Client: A tyrosine stands out from the acidic side chains at this site, on a carrier domain-containing protein from Actinomycetota.

The target sequence: MRQVPADEAIEFLYEISPVPRIGPDTRFGELGLDSLAVIEWIRHLEDQLGVDLDVRGIDFRDFGHYSVAKVLDILHEHVVPA

My starting antibody Fv: VH: DVQLQESGPSLVKPSQTLSLTCSVTGDLSLVSSASWIRKFPGNRLEYMGYVRRSGSTFYNPSLKSRISITRDTSKNQYYLDLNSVTTEDTATYYCANVALDYWGQGTLVTVSA VL: DIVLTQSPATLSVTPGNSVSLSCRASQSVSNRLHWYQQKSHESPRLLIKFVTALYSGIPSRFSGSGSGTDFTLSINSVETEDFGMYFCQQSITDLKTFGGGTKLEIK

Consultant: That is Y14, on a helix with the target's D7, E8, E11 and E15. Every effect I describe rests on a model's assessment of the interface, so structures and outcomes are computed, not measured. Binder residues are marked HC or LC for heavy or light chain, numbered sequentially along each; unmarked residues are the target's. The baseline is the best design so far.

Client: HC S54 hydrogen-bonds to Q48 and has a backbone hydrogen bond with E8. Does S to Y at HC position 54 make a stronger binder?

Consultant: No, it is predicted to be equivalent, so serine stays. The ring lies against P5, E8 and L49, while HC S56 takes over the Q48 bond. The gains and losses probably cancel.

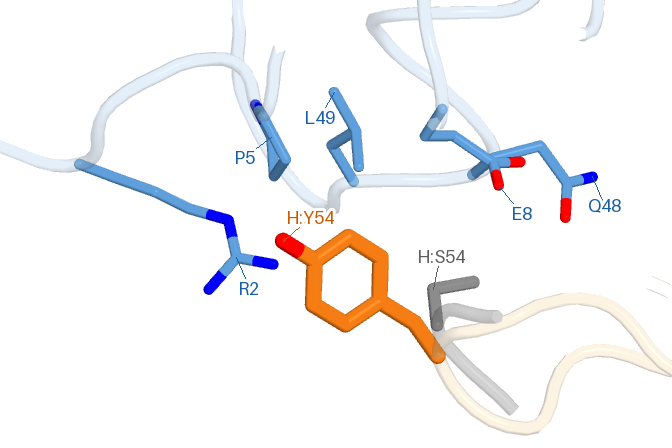
S to Y at HC position 54 near P5, E8, Q48 and L49, with the old side chain gray, the new one orange and target residues blue. Only one of the repeated predictions is pictured each time, with dashes for its possible hydrogen bonds; the description keeps to bonds found in a majority of the models.

Client: HC R53 forms a salt bridge with D7. How does R to L at HC position 53 rank against the baseline?

Consultant: They look equivalent in the prediction, and the baseline stands. Leucine rests against D7 and E8, apparently making up for the lost charge pair.

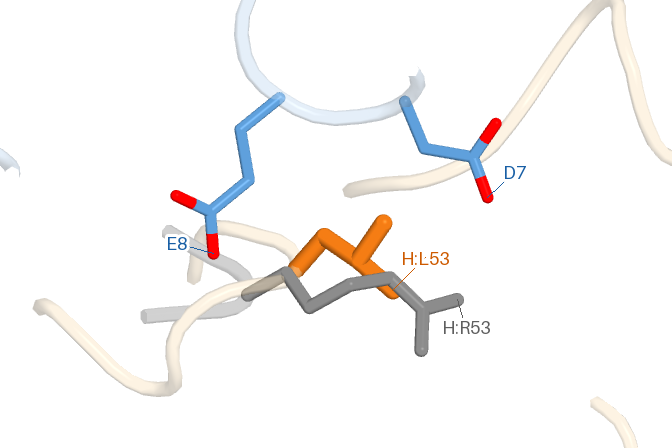
R to L at HC position 53, beside D7 and E8.

Client: Take R to K at HC position 53, the D7 partner, together with Y to W at LC position 55, which only grazes P20. Does that help or hurt?

Consultant: It helps predicted binding, and both changes enter the baseline. Lysine keeps the salt bridge, tryptophan settles on P20, and HC D27 pairs with R21. A broad aromatic ring suits proline, but this design alone cannot divide the credit.

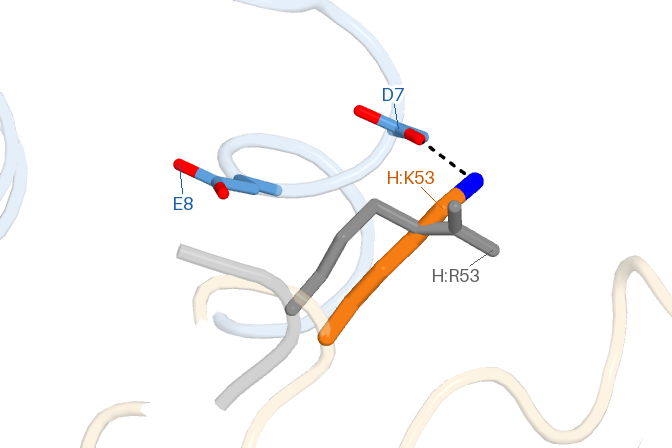
R to K at HC position 53, beside D7 and E8.

Client: LC F50 covers I16, S17 and P18. Does F to A at LC position 50 compromise binding?

Consultant: Yes, the prediction is weaker, so phenylalanine stays. Alanine makes no lasting contact, and HC S54 loses its bond to Q48. A methyl group is probably too short to reach this patch, where the helix gives way to a loop.

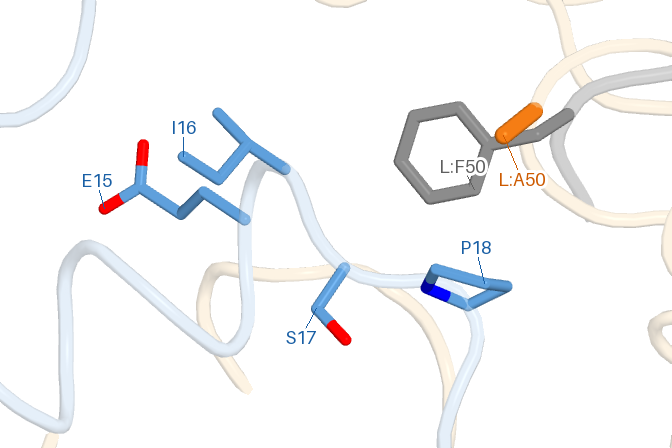
F to A at LC position 50, facing I16, S17 and P18.

Client: HC K53 lies against D7 and pairs with its charge. Is the design with K to L at HC position 53 stronger?

Consultant: Yes, it is predicted to be stronger and becomes the baseline. Leucine contacts D7 and E8, with a backbone hydrogen bond to E11, and HC S33 and HC R52 close in on E11. Fit seems to matter more here than a salt bridge. Only LC W55 separates this from the earlier leucine design, which suggests the tryptophan contributes too.

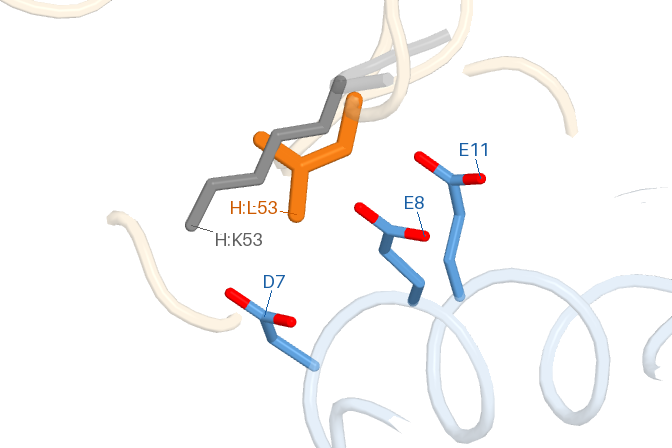
K to L at HC position 53, with D7, E8 and E11.

Client: With HC L53 now against D7 and E8, which binds more strongly, the baseline or L to D at HC position 53?

Consultant: The baseline, by a wide predicted margin. Aspartate puts a negative charge next to D7, the binder shifts, and HC R52 loses its hold on E11. Repulsion is the likely cause.

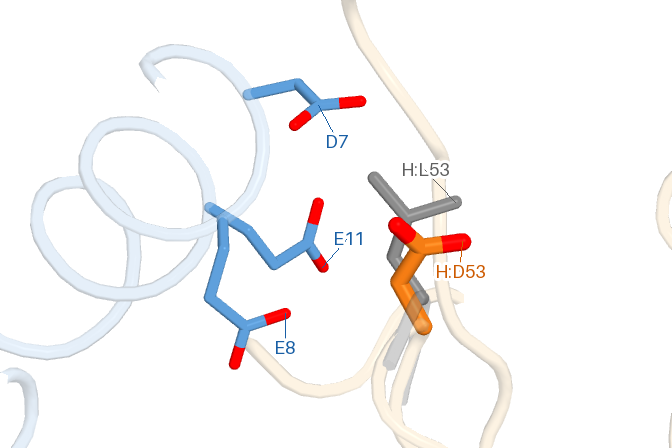
L to D at HC position 53, with D7, E8 and E11.

Client: Does L to E at HC position 53, replacing that same leucine, help or hurt?

Consultant: It hurts predicted binding badly. The model cannot place the binder reliably, so there are no contacts to interpret, but a longer acid presumably meets the same repulsion.

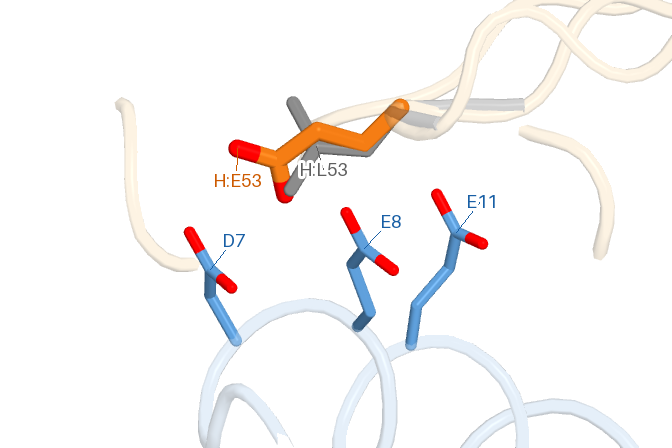
L to E at HC position 53, overlaid on the earlier pose beside D7, E8 and E11.

Client: HC V98 rests on E15. Does V to L at HC position 98 compromise binding?

Consultant: No, it matches the baseline in the model, and valine stays. Leucine still touches E15, but some other packing is lost, including that of HC A99 on E15. The extra bulk appears to buy nothing.

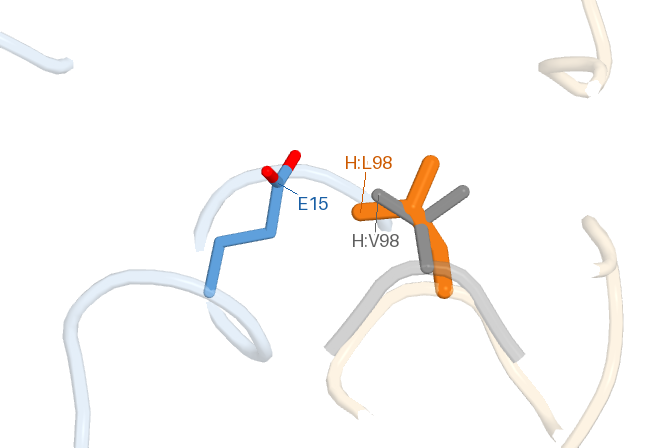
V to L at HC position 98, next to E15.

Client: HC R52 forms salt bridges with E11 and E15 and leans on E11 and H44. Does R to Y at HC position 52 give a stronger binder?

Consultant: No, it is predicted to be far weaker, with no dependable binding position. Tyrosine offers bulk but no positive charge, which the two glutamates probably require.

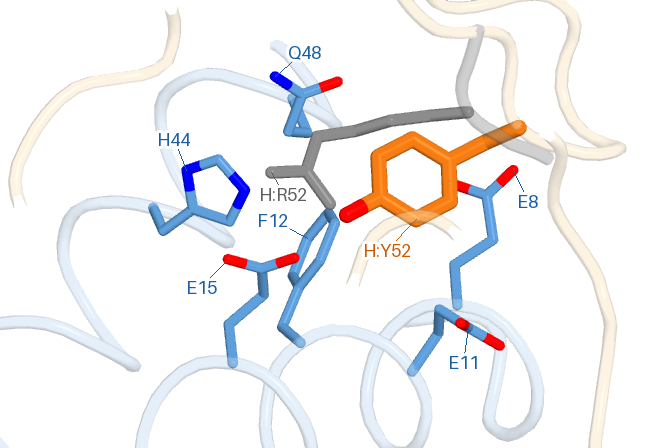
R to Y at HC position 52, among E11, E15 and H44.

Client: How does R to H at HC position 52, facing the same glutamates, rank against the baseline?

Consultant: The baseline is expected to bind far more strongly. Again the placement is uncertain. Histidine is short and mostly uncharged at neutral pH, so it is unlikely to bridge both acids.

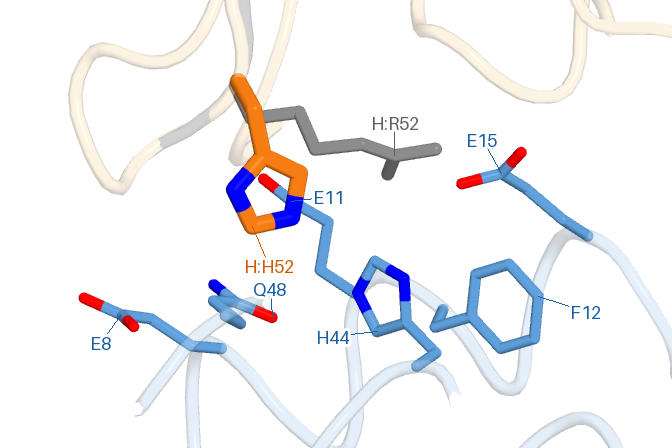
R to H at HC position 52, overlaid on the earlier pose among E11, E15 and H44.

Client: HC S32 only brushes E11 in this baseline. Does S to R at HC position 32 help or hurt?

Consultant: Neither, by the prediction, so serine stays. Arginine gains a salt bridge to D7 while HC R52 loses its bridge to E11, plausibly an even trade.

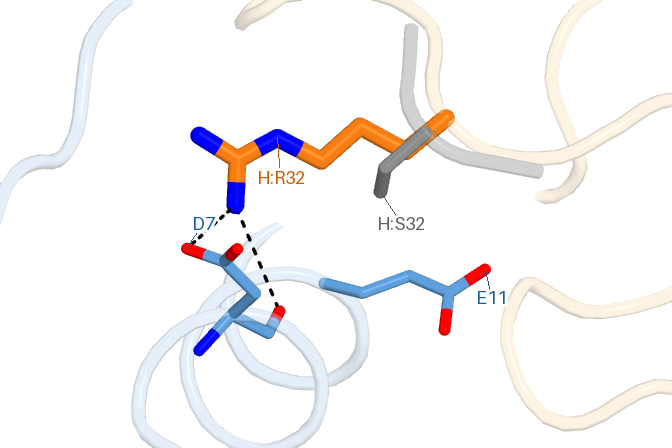
S to R at HC position 32, near D7 and E11.

Client: Does S to F at HC position 32, replacing that light touch on E11, compromise binding?

Consultant: No, modelled binding matches the baseline, which stands. The ring spreads over D7, I10, E11 and Y14, though HC S33 stops packing against E11. The contacts don't explain why so much added coverage brings no gain.

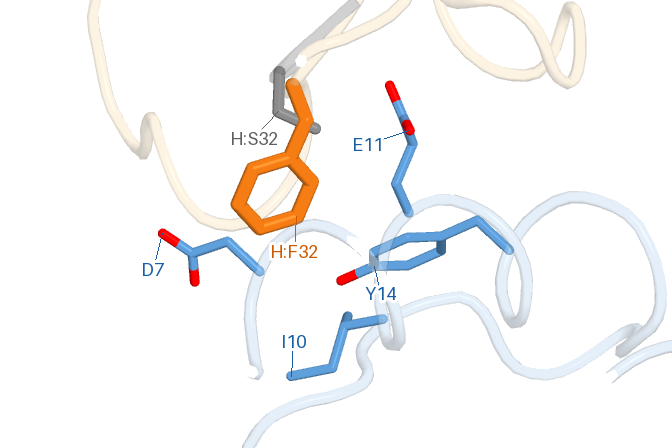
S to F at HC position 32, with D7, I10, E11 and Y14.

Client: Back to the arginine bridging E11 and E15: is the design with R to Q at HC position 52 stronger?

Consultant: No, it is far weaker in the prediction, and no trustworthy arrangement emerges. Glutamine can donate hydrogen bonds but cannot form salt bridges. Together with tyrosine and histidine, it points to a need for arginine's charge and reach.

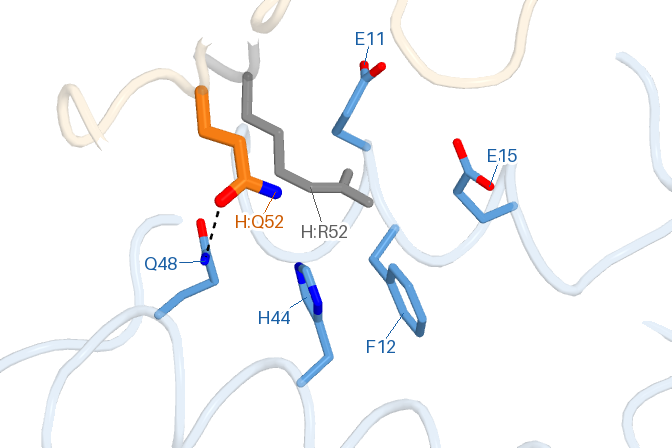
R to Q at HC position 52, among E11, E15 and H44.

Client: LC F50 still sits on I16, S17 and P18. Which binds more strongly, F to L at LC position 50 or the baseline?

Consultant: The variant appears stronger in the model and becomes the baseline. Leucine covers the same residues, and LC K49 gains a hydrogen bond to the backbone of S17. It probably reaches where alanine cannot, while fitting more easily than a rigid ring.

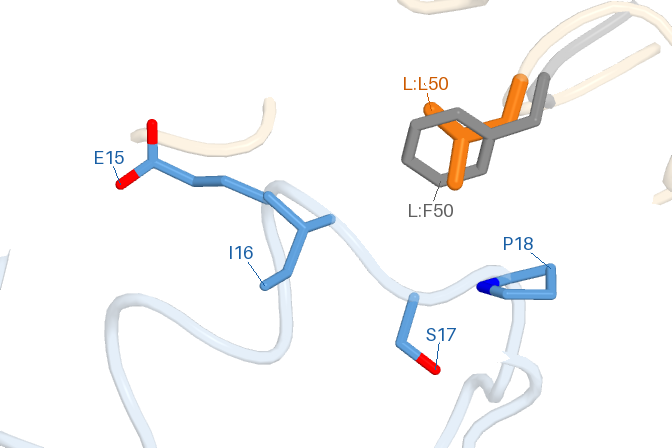
F to L at LC position 50, facing I16, S17 and P18.

Client: HC S32 now hydrogen-bonds to E11, and HC V98 rests on E15. Does combining S to E at HC position 32 with V to L at HC position 98 help or hurt?

Consultant: It hurts predicted binding, so neither is kept. Glutamate loses the E11 bond and scarcely reaches D7, leucine contacts E11 and E15, and HC L30 comes off Y14. Either change, or the pairing, could be responsible.

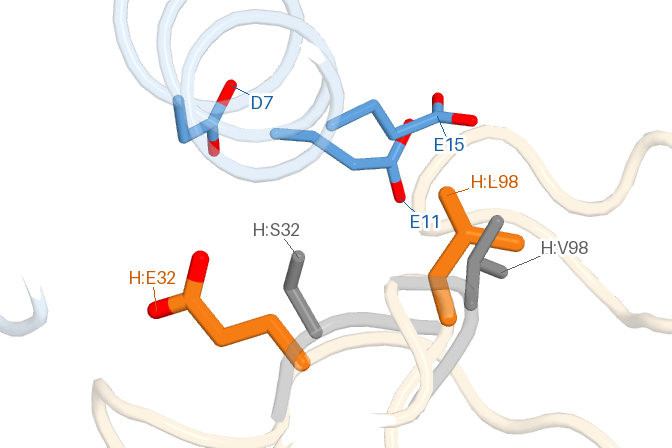
S to E at HC position 32 and V to L at HC position 98, with D7, E11 and E15.

Client: HC L53 touches D7 and E8 and has its backbone bond with E11. Does L to Y at HC position 53 compromise binding?

Consultant: Yes, computed binding weakens, and leucine stays. Tyrosine keeps the backbone bond and hydrogen-bonds to D7, and LC K96 pairs with E15. However, the E8 contact goes, as does that of HC L30 with Y14, so the ring may be too bulky to sit well.

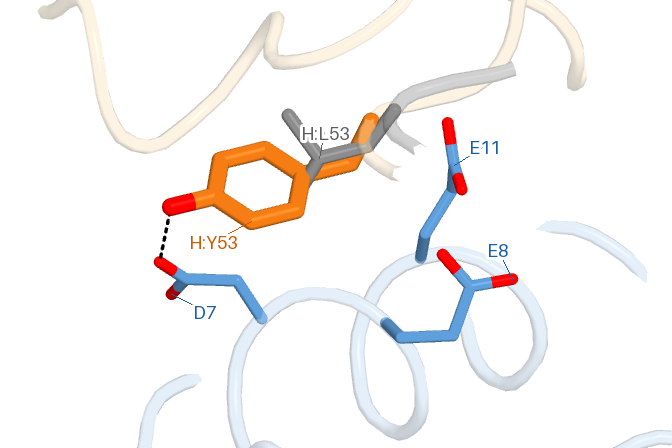
L to Y at HC position 53, with D7, E8 and E11.

Client: Is S to E at HC position 32 alone, replacing the serine bonded to E11, stronger than the baseline?

Consultant: No, it is predicted to be equivalent and is not kept. Glutamate sits near the like-charged D7 at no evident cost. HC L98 alone is also neutral, though on an earlier baseline, so the paired design's loss may come from combining them.

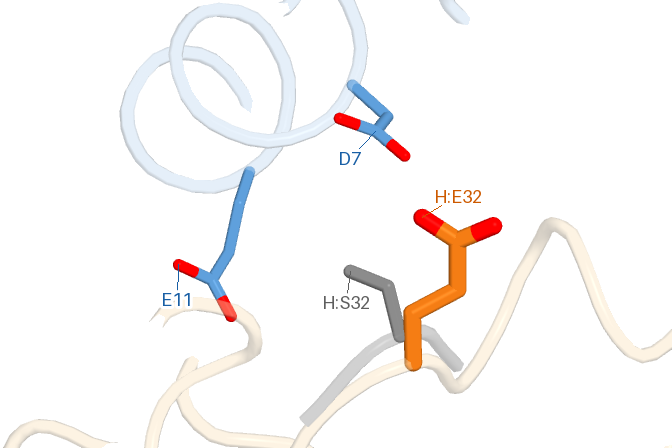
S to E at HC position 32, near D7 and E11.

Client: HC Y102 skims P20, and LC W55 lies against it. How does Y to S at HC position 102, plus W to M at LC position 55, rank against the baseline?

Consultant: The baseline is predicted to bind far more strongly. Serine has no stable contact, and methionine only grazes Y14. HC D27 loses R21, and HC L30 loses both Y14 and R21. Removing both rings probably loosens the hold on this loop, though their shares cannot be separated.

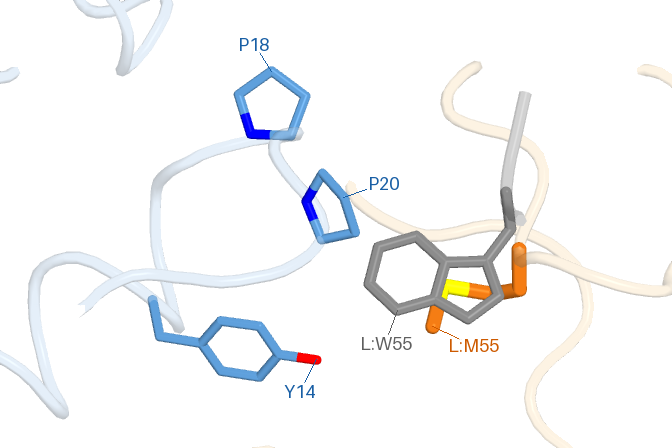
W to M at LC position 55, with Y14, P18 and P20.

Client: Which design is best overall?

Consultant: The one with R to L at HC position 53, F to L at LC position 50 and Y to W at LC position 55. Its predicted binding is far better than the starting design's, with moderate confidence in the interface.

Its sequence: VH: DVQLQESGPSLVKPSQTLSLTCSVTGDLSLVSSASWIRKFPGNRLEYMGYVRLSGSTFYNPSLKSRISITRDTSKNQYYLDLNSVTTEDTATYYCANVALDYWGQGTLVTVSA VL: DIVLTQSPATLSVTPGNSVSLSCRASQSVSNRLHWYQQKSHESPRLLIKLVTALWSGIPSRFSGSGSGTDFTLSINSVETEDFGMYFCQQSITDLKTFGGGTKLEIK

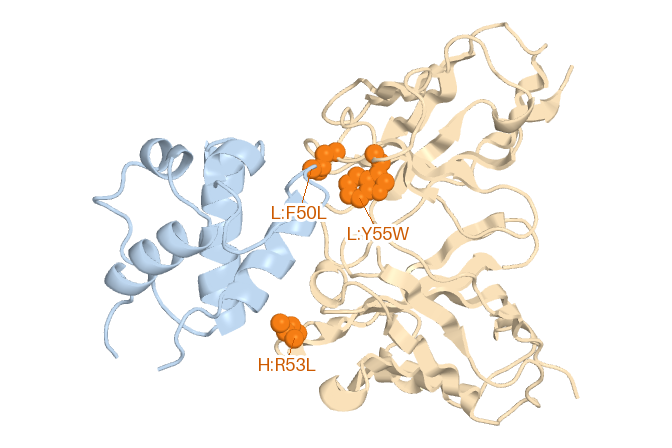
The whole final complex, with the target pale blue, the binder pale orange and the side chains that differ from the start as orange spheres.

Client: What does this target want from a binder?

Consultant: The predictions favor arginine at HC position 52, bridging E11 and E15, with well-fitted nonpolar contacts elsewhere. That means leucine at HC position 53 against D7 and E8, leucine at LC position 50 over I16, S17 and P18, and tryptophan at LC position 55 on P20. HC L30 and HC A99 meet Y14, while HC D27 pairs with R21 and LC R32 with E40, though no change tests those directly.

They disfavor neutral replacements for HC R52, acids or tyrosine at HC position 53, alanine at LC position 50, and stripping both aromatic rings from around P20. HC positions 32, 54 and 98 tolerate the single changes tried without gain, but tolerated changes can be costly together. Even on this acidic helix, an added positive charge need not improve predicted binding.